Fitting an antibody to a mixed hydrophobic and charged surface

A surface that mixes oily side chains with charged ones poses two problems at once. Hydrophobic groups are best shielded from water, while charged groups are costly to bury unless they find polar partners. The target here, a conserved domain protein from Enterobacterales, presents such a site, with phenylalanines and a tryptophan alongside lysines and a glutamate. The binder is an antibody Fv, made of heavy-chain and light-chain variable domains.

Target sequence: MKLIYCKFFKKKMPQLESQPFPGKLGKRIFYEISKEAWNFWIVQQTILINEKNIDVSSKENREFLMKKMEDFFFLK

Starting antibody: VH: EVQLVQSGAEVKKPGSSVKVSCKASGYLFTAAVMHWVRQAPGQGLEWIGEIIPGNGFTNYNQKFKDRATLTVDKSTSTAYMELSSLRSEDTAVYYCARLYVTLDTHRGLDIWGQGTLVTVSS VL: DIQMTQSPSSVSASVGDRVTITCKASQGIDKSVAWYQQKPGKSPKLLIYAGGKLQSGVPSRFSDSGSGTDFTLTISSLQPEDFATYFCQQVVGLSWTFGGGTKVEIK

Here is the predicted structure of the unmutated complex.
Amino acid sequence: MKLIYCKFFKKKMPQLESQPFPGKLGKRIFYEISKEAWNFWIVQQTILINEKNIDVSSKENREFLMKKMEDFFFLK
Amino acid sequence: EVQLVQSGAEVKKPGSSVKVSCKASGYLFTAAVMHWVRQAPGQGLEWIGEIIPGNGFTNYNQKFKDRATLTVDKSTSTAYMELSSLRSEDTAVYYCARLYVTLDTHRGLDIWGQGTLVTVSS
Amino acid sequence: DIQMTQSPSSVSASVGDRVTITCKASQGIDKSVAWYQQKPGKSPKLLIYAGGKLQSGVPSRFSDSGSGTDFTLTISSLQPEDFATYFCQQVVGLSWTFGGGTKVEIK
């Protein structure tokens, strides 16, 4: 298991097995965010979607979730 | 109400092991990291380690790495701390405490269990 | 591991006094210090998250300051319920180490 410095937890932790989605943000997450932090985001995203009844088929809603994900990982 | 409820006090002989339980309620168990901290009588707080319930990832204070084992049972929302090869200096109150991971996460142990006294004596 | 040196080990103070407690980290940790209060026979209680946010229900007379290696917890006007032991904790290293504690006692 390859270790990276996780910017969310601020310690060396296991890397994701693959880049989670294409593009610059997906690559940044692959190299800078641990598997564990990714899993916490997935939990928080599920809660957010359910509590706000977010329709993920909407482009606007997907952009909203993408911004929340970026903030969750990197604005701390 | 968010609670961490720990198992009762234990008296152990040197060389034995102890397993302390910590049952969580009132929050999504996999949304937090569980930490373990101990306090010897009249002394300060000593961090033992942490466990992420979602996948069982653990990280230990190097001092305890060879003797401490952290586990979880997600079906009962319970965390466990086992300490082996007990010595008299392991006499302490053992606490579980959570790091709650939300969209507005701030780093701090916001809910603590009531503590479990473990006494190691011959 | 990052050591946290907390001082003083105890302080005698009266109700209404301003009390200052310090922690020094063995290396730079930005603002990554949390603070706890503990009363005899009780579990520690979080006062201030790393970065300075007060925990819900904690009075505004508690504040922290500092960055890098030197950190302080300030109680601006000590109240009877504030007589307790206080701990700092660094929350950036592999081990989340605590300071040795400061007991705040009635003068």

All structures are computed, and each verdict on binding is a prediction from a modeled interface, not a measurement. Residues are numbered sequentially along each chain, without an antibody numbering scheme. Each variant is compared with the parent sequence, meaning the best design up to that point.

What happens on changing heavy-chain alanine 32 to asparagine, in the binding loop CDR-H1?

Result: The variant scores below the parent sequence and is set aside. Ala32 only grazes target Phe40. A larger, polar amide may sit poorly beside that ring, but the variant cannot be placed reliably on the target, so this is an inference.

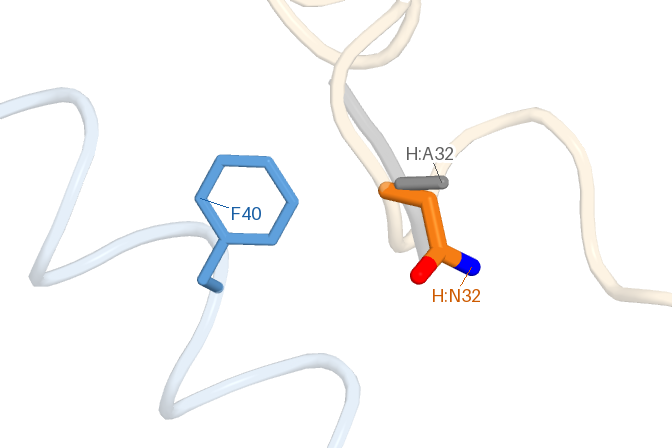
Heavy-chain alanine 32 to asparagine is overlaid on the parent pose near target Phe40, with the old side chain gray, the new one orange and target residues blue. Each close-up shows one of several predicted models, with close polar atoms joined by dashes; some don't hold up in repeat predictions, and the text doesn't count them.

How does heavy-chain valine 101 to proline fare in CDR-H3?

Result: It is predicted to weaken binding, so valine stays. Val101 nestles against target Phe8, Phe40 and Phe72, and its backbone hydrogen-bonds to target Gln44. The variant's pose is uncertain, but proline restricts the backbone and lacks an amide hydrogen, which could disturb this arrangement.

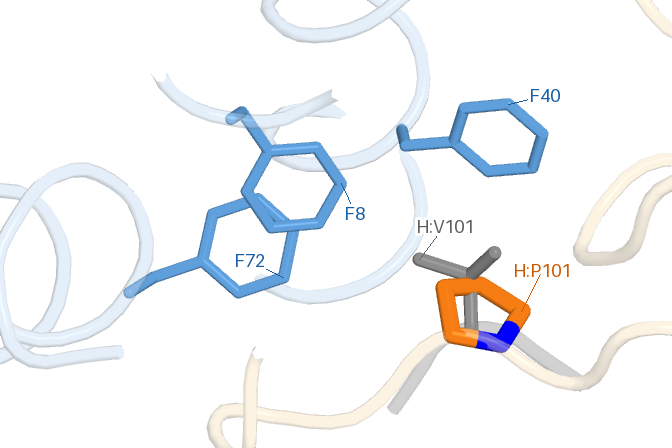
Heavy-chain valine 101 to proline is overlaid on the parent pose with target Phe8, Phe40 and Phe72.

Further along CDR-H3, what about heavy-chain arginine 107 to tyrosine?

Result: The replacement is computed to be unfavorable and is dropped. Arg107 lies against target Lys10, bringing two positive charges close together. Tyrosine removes one of them yet yields no dependable model of the complex, suggesting that arginine offers something that outweighs the repulsion.

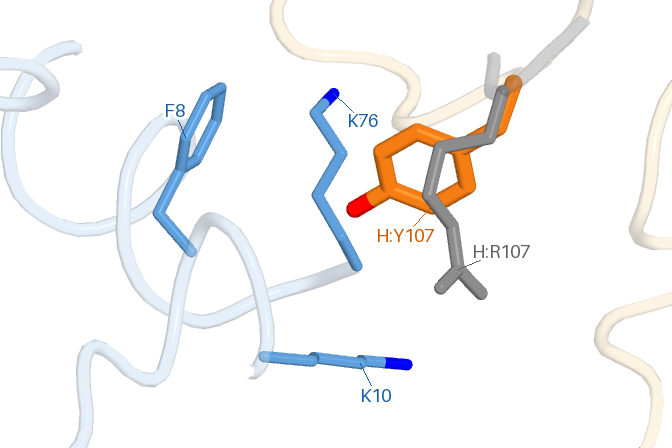
Heavy-chain arginine 107 to tyrosine is overlaid on the parent pose with target Phe8, Lys10 and Lys76.

What if heavy-chain aspartate 104 to glutamate is paired with heavy-chain arginine 107 to histidine?

Result: The pair is expected to hurt, and neither is kept. Asp104 has no consistent contact with the target, whereas Arg107 reaches target Lys10. The shorter histidine may lack that reach, though with two changes and no clear pose the cause stays open.

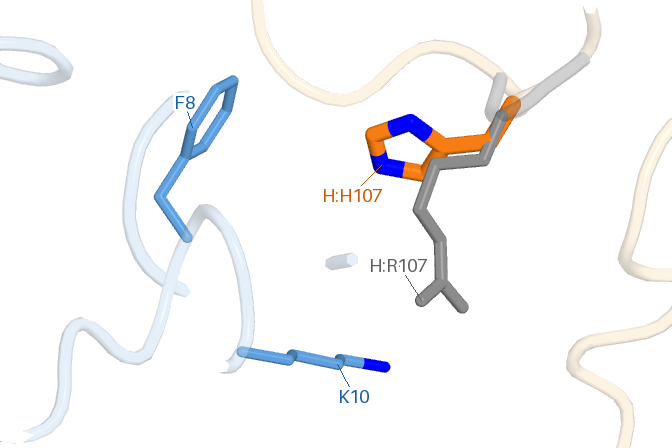
Heavy-chain arginine 107 to histidine is overlaid on the parent pose with target Phe8 and Lys10.

In CDR-L3, what does light-chain leucine 94 to asparagine do?

Result: It is predicted to strengthen binding, and Asn94 joins the parent sequence. Leucine rests against target Lys11, which asparagine only brushes. That lysine forms a salt bridge with heavy-chain Glu50, and a compact, neutral polar neighbor may suit the charged pair better than an oily one. Elsewhere, heavy-chain Asn55 settles against target Glu36.

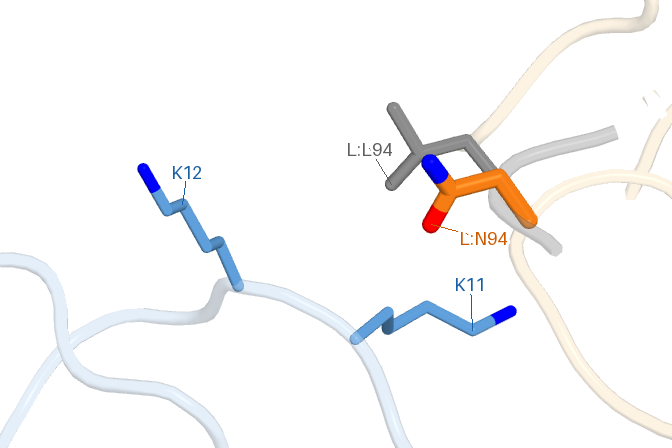
Light-chain leucine 94 to asparagine is shown with target Lys11 and Lys12.

Back in CDR-H3, what follows from heavy-chain threonine 105 to serine?

Result: The change is predicted to be tolerated, with about the same standing as the parent sequence, which is retained. Threonine lightly touches target Phe8, Phe72 and Lys76, and serine keeps the faint contacts with the rings. Threonine's extra methyl group appears to contribute little.

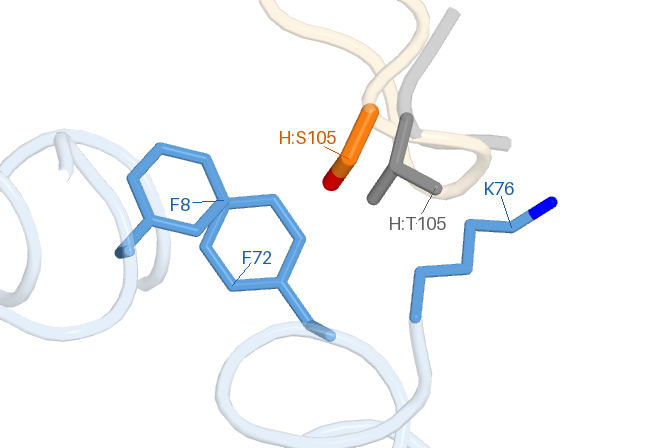
Heavy-chain threonine 105 to serine is shown with target Phe8, Phe72 and Lys76.

How does CDR-H1 respond to heavy-chain alanine 31 to tryptophan?

Result: This variant scores far below the parent sequence, so alanine remains. Ala31 makes only glancing contact with target Phe40 and Val43. Light contact need not mean spare room, and the bulky indole may crowd the target helix, although there is no trustworthy pose to confirm it.

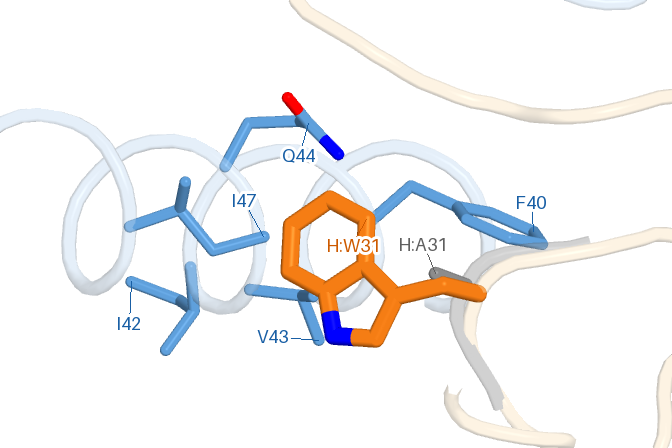
Heavy-chain alanine 31 to tryptophan is overlaid on the parent pose with target Phe40, Val43, Gln44 and Ile47.

What comes of combining heavy-chain asparagine 55 to lysine with heavy-chain threonine 105 to aspartate?

Result: Together they are predicted to be severely damaging, and both are discarded. Asn55, in CDR-H2, lies against target Glu36 and hydrogen-bonds to it. Lysine offers an opposite charge but may be too long for that geometry, while aspartate would put a charge near target Phe8 and Phe72. The variant's placement is unresolved, and either could be responsible.

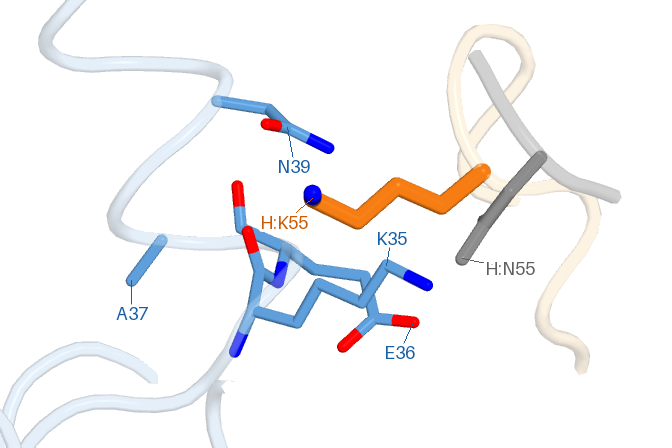
Heavy-chain asparagine 55 to lysine is overlaid on the parent pose with target Lys35, Glu36, Ala37 and Asn39.

And heavy-chain alanine 31 to phenylalanine alongside heavy-chain arginine 107 to aspartate?

Result: Binding is predicted to weaken greatly, leaving the parent sequence unchanged. Aspartate could in principle attract target Lys10 where arginine repels it, but no convincing complex emerges. A large ring at heavy-chain position 31 may again crowd target Phe40 and Val43, and losing arginine may carry its own cost.

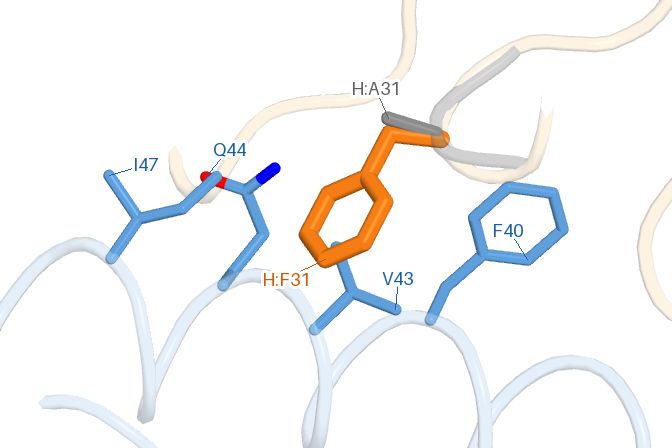
Heavy-chain alanine 31 to phenylalanine is overlaid on the parent pose with target Phe40, Val43, Gln44 and Ile47.

What is the effect of heavy-chain valine 33 to phenylalanine plus heavy-chain leucine 103 to isoleucine?

Result: The combination is computed to be highly unfavorable and goes no further. Val33 in CDR-H1 presses on target Phe40, while Leu103 in CDR-H3 fits against target Trp41, Gln44 and Leu48. The new contacts cannot be assigned with confidence. Both replacements remain hydrophobic, so added bulk or shifted branching is the likelier trouble.

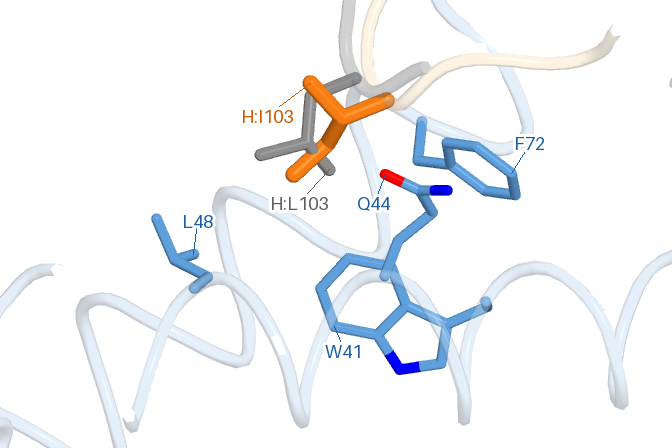
Heavy-chain leucine 103 to isoleucine is shown with target Trp41, Gln44, Leu48 and Phe72.

How does light-chain asparagine 94 to threonine compare?

Result: It scores about level with the parent sequence, and Asn94 stays. Both residues just skim target Lys11, consistent with a preference for a small, neutral polar side chain. Heavy-chain Asn55 loses its close packing on target Glu36 at no evident cost, so that contact probably does not explain the earlier gain.

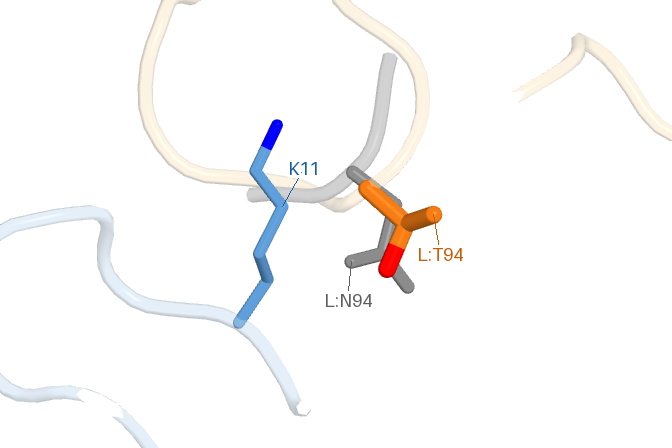
Light-chain asparagine 94 to threonine is shown with target Lys11.

What about heavy-chain threonine 102 to serine, within CDR-H3?

Result: This replacement is expected to help and is carried forward. Either residue makes only slight contact with target Gln44 and Phe72, so the local contacts do not explain the gain. Heavy-chain Thr105 now leans on target Phe8, and heavy-chain Asn55 loses packing on target Glu36 while keeping its hydrogen bond. Removing a methyl group may let the loop settle differently.

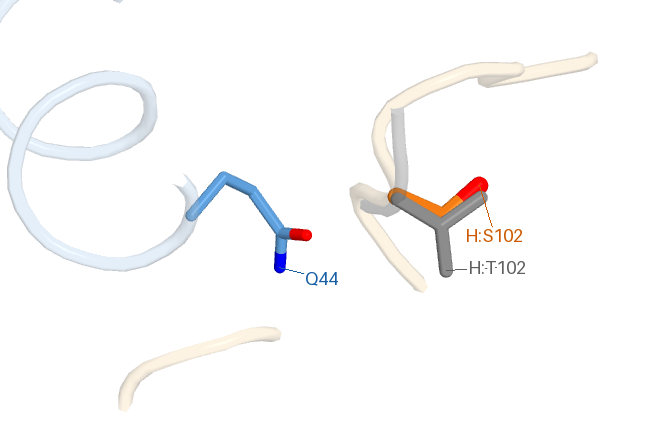
Heavy-chain threonine 102 to serine is shown with target Gln44.

What happens when heavy-chain asparagine 55 to serine accompanies light-chain serine 32 to glutamine?

Result: The variant scores far above the parent sequence and takes its place. Heavy-chain Ser55 preserves the hydrogen bond to target Glu36. In CDR-L1, Ser32 has no steady partner on the target, but the longer Gln32 reaches target Lys10. Heavy-chain Arg107 also gains a hydrogen bond to the backbone of target Phe8, and its charge no longer sits close to that of Lys10. A better arrangement around this lysine is a plausible explanation, though neither replacement can be credited alone.

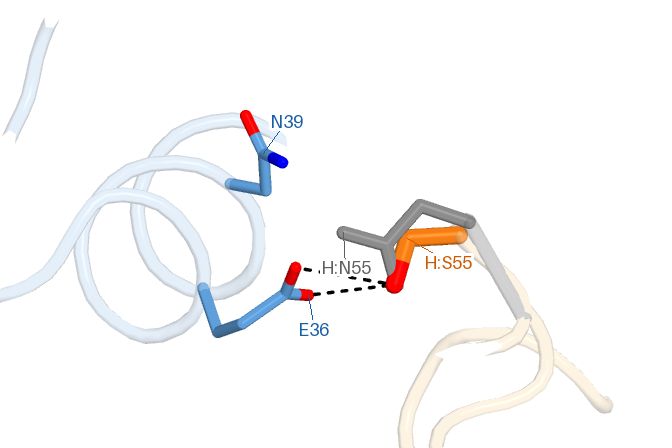
Heavy-chain asparagine 55 to serine is shown with target Glu36 and Asn39.

How do heavy-chain valine 101 to tryptophan and light-chain asparagine 94 to tyrosine fare together?

Result: They are expected to hurt badly, and neither is adopted. Tryptophan may overfill the space that valine occupies among target Phe8, Phe40 and Phe72, while tyrosine adds bulk where asparagine only grazes target Lys11. Without a reliable pose, both explanations are tentative.

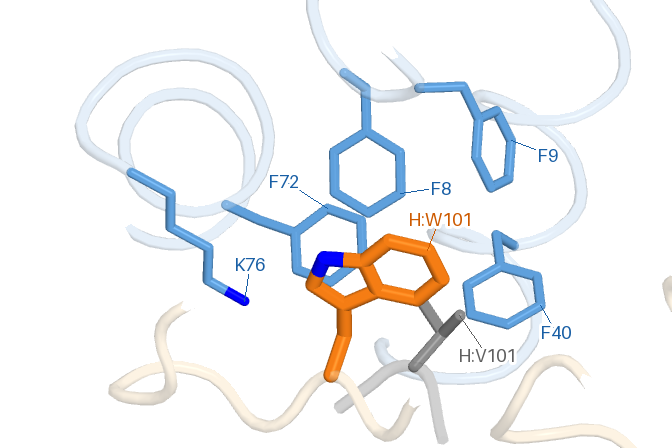
Heavy-chain valine 101 to tryptophan is shown with target Phe8, Phe9, Phe40, Phe72 and Lys76.

What does heavy-chain glycine 54 to leucine do in company with heavy-chain threonine 105 to phenylalanine?

Result: The pair is predicted to be advantageous, and both enter the parent sequence. Gly54 in CDR-H2 makes no lasting contact, whereas leucine lies against target Asn39. Phe105 keeps threonine's contact with target Phe8 and adds packing against target Lys76. The extra buried surface may account for the shared gain, which comes even though heavy-chain Arg107 again nears the charge of target Lys10.

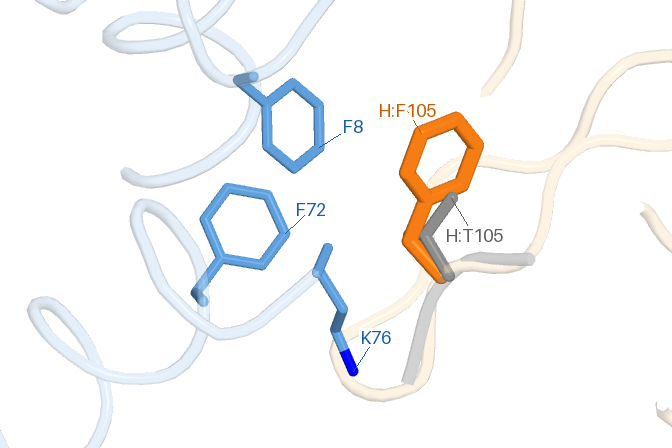
Heavy-chain threonine 105 to phenylalanine is shown with target Phe8, Phe72 and Lys76.

What if heavy-chain valine 33 to alanine is joined by heavy-chain phenylalanine 57 to leucine?

Result: Predicted binding weakens sharply, so both original residues stay. Val33 meets target Phe40, and Phe57 in CDR-H2 covers target Met13, Pro14 and Glu36. The variant's binding geometry is unclear, but smaller side chains could leave gaps at either spot.

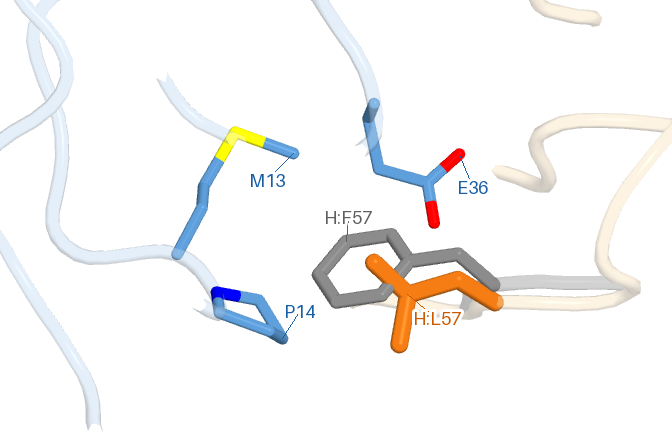
Heavy-chain phenylalanine 57 to leucine is overlaid on the parent pose with target Met13, Pro14 and Glu36.

What is the outcome of heavy-chain isoleucine 52 to glutamate with light-chain asparagine 94 to aspartate?

Result: This variant is computed to be strongly unfavorable and is set aside. Ile52 in CDR-H2 sits against target Glu36 and Phe40, so glutamate would face both a like charge and a hydrophobic ring. That may outweigh any attraction between the new aspartate and target Lys11, but the pose is doubtful and the two effects cannot be separated.

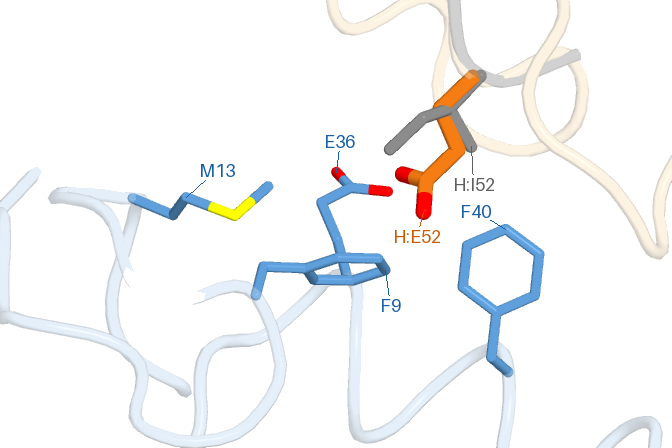
Heavy-chain isoleucine 52 to glutamate is overlaid on the parent pose with target Phe9, Met13, Glu36 and Phe40.

How does heavy-chain leucine 54 to isoleucine fare with heavy-chain arginine 107 to leucine?

Result: The variant scores below the parent sequence, which stands. Ile54 still rests on target Asn39. Leu107 removes the charge repulsion, but it loses arginine's hydrogen bond to the target Phe8 backbone and only brushes target Phe9 and Lys10. Heavy-chain Leu103 also loses its backbone hydrogen bond to target Lys76. New packing by heavy-chain Leu28 on target Ile47 and heavy-chain Phe105 on target Phe9 apparently does not make up the difference.

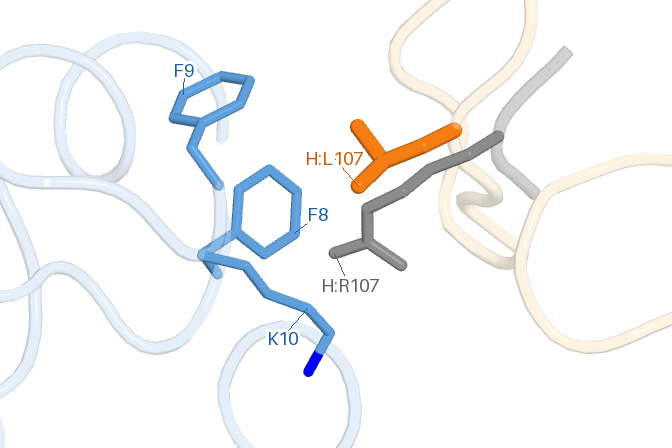
Heavy-chain arginine 107 to leucine is shown with target Phe8, Phe9 and Lys10.

The best design overall carries heavy-chain Leu54, Ser55, Ser102 and Phe105 with light-chain Gln32 and Asn94. It scores far above the starting antibody, and its interface is modeled with confidence.

Final antibody: VH: EVQLVQSGAEVKKPGSSVKVSCKASGYLFTAAVMHWVRQAPGQGLEWIGEIIPLSGFTNYNQKFKDRATLTVDKSTSTAYMELSSLRSEDTAVYYCARLYVSLDFHRGLDIWGQGTLVTVSS VL: DIQMTQSPSSVSASVGDRVTITCKASQGIDKQVAWYQQKPGKSPKLLIYAGGKLQSGVPSRFSDSGSGTDFTLTISSLQPEDFATYFCQQVVGNSWTFGGGTKVEIK

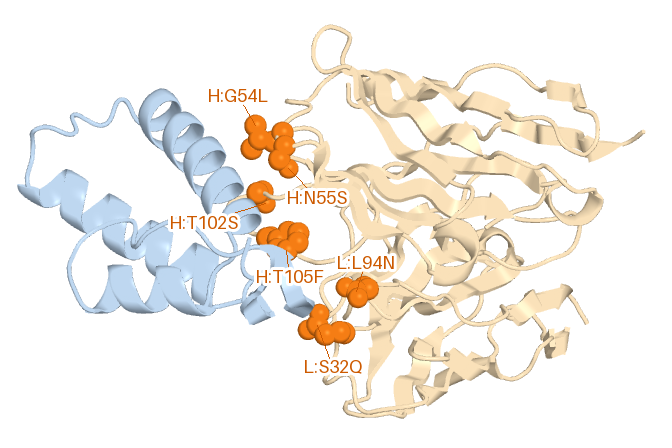
The whole final complex is shown with the target pale blue, the antibody pale orange and side chains that differ from the start as orange spheres.

For this target, the predictions favor a closely fitted hydrophobic center: heavy-chain Val101 among target Phe8, Phe40 and Phe72, heavy-chain Leu103 against target Trp41 and Leu48, heavy-chain Val33 and Ile52 on target Phe40, and heavy-chain Phe57 over target Met13 and Pro14. Larger hydrophobic side chains are favored at heavy-chain positions 54 and 105, at least together, and serine is preferred to threonine at heavy-chain position 102.

Around the target's charges, the models favor polar partners. Heavy-chain Glu50 pairs with target Lys11, with a small, neutral polar residue nearby at light-chain position 94. Heavy-chain Ser55 hydrogen-bonds to target Glu36, while light-chain Gln32 and the backbone of light-chain Gly93 engage target Lys10.

The predictions argue against large rings at heavy-chain position 31, asparagine at heavy-chain position 32 and proline at heavy-chain position 101. Paired replacements also caution against resizing the central hydrophobic residues or putting a charge among them. Heavy-chain Arg107 appears worth keeping despite its positive neighbor, since it can hydrogen-bond to the target backbone and every variant that replaces it scores lower.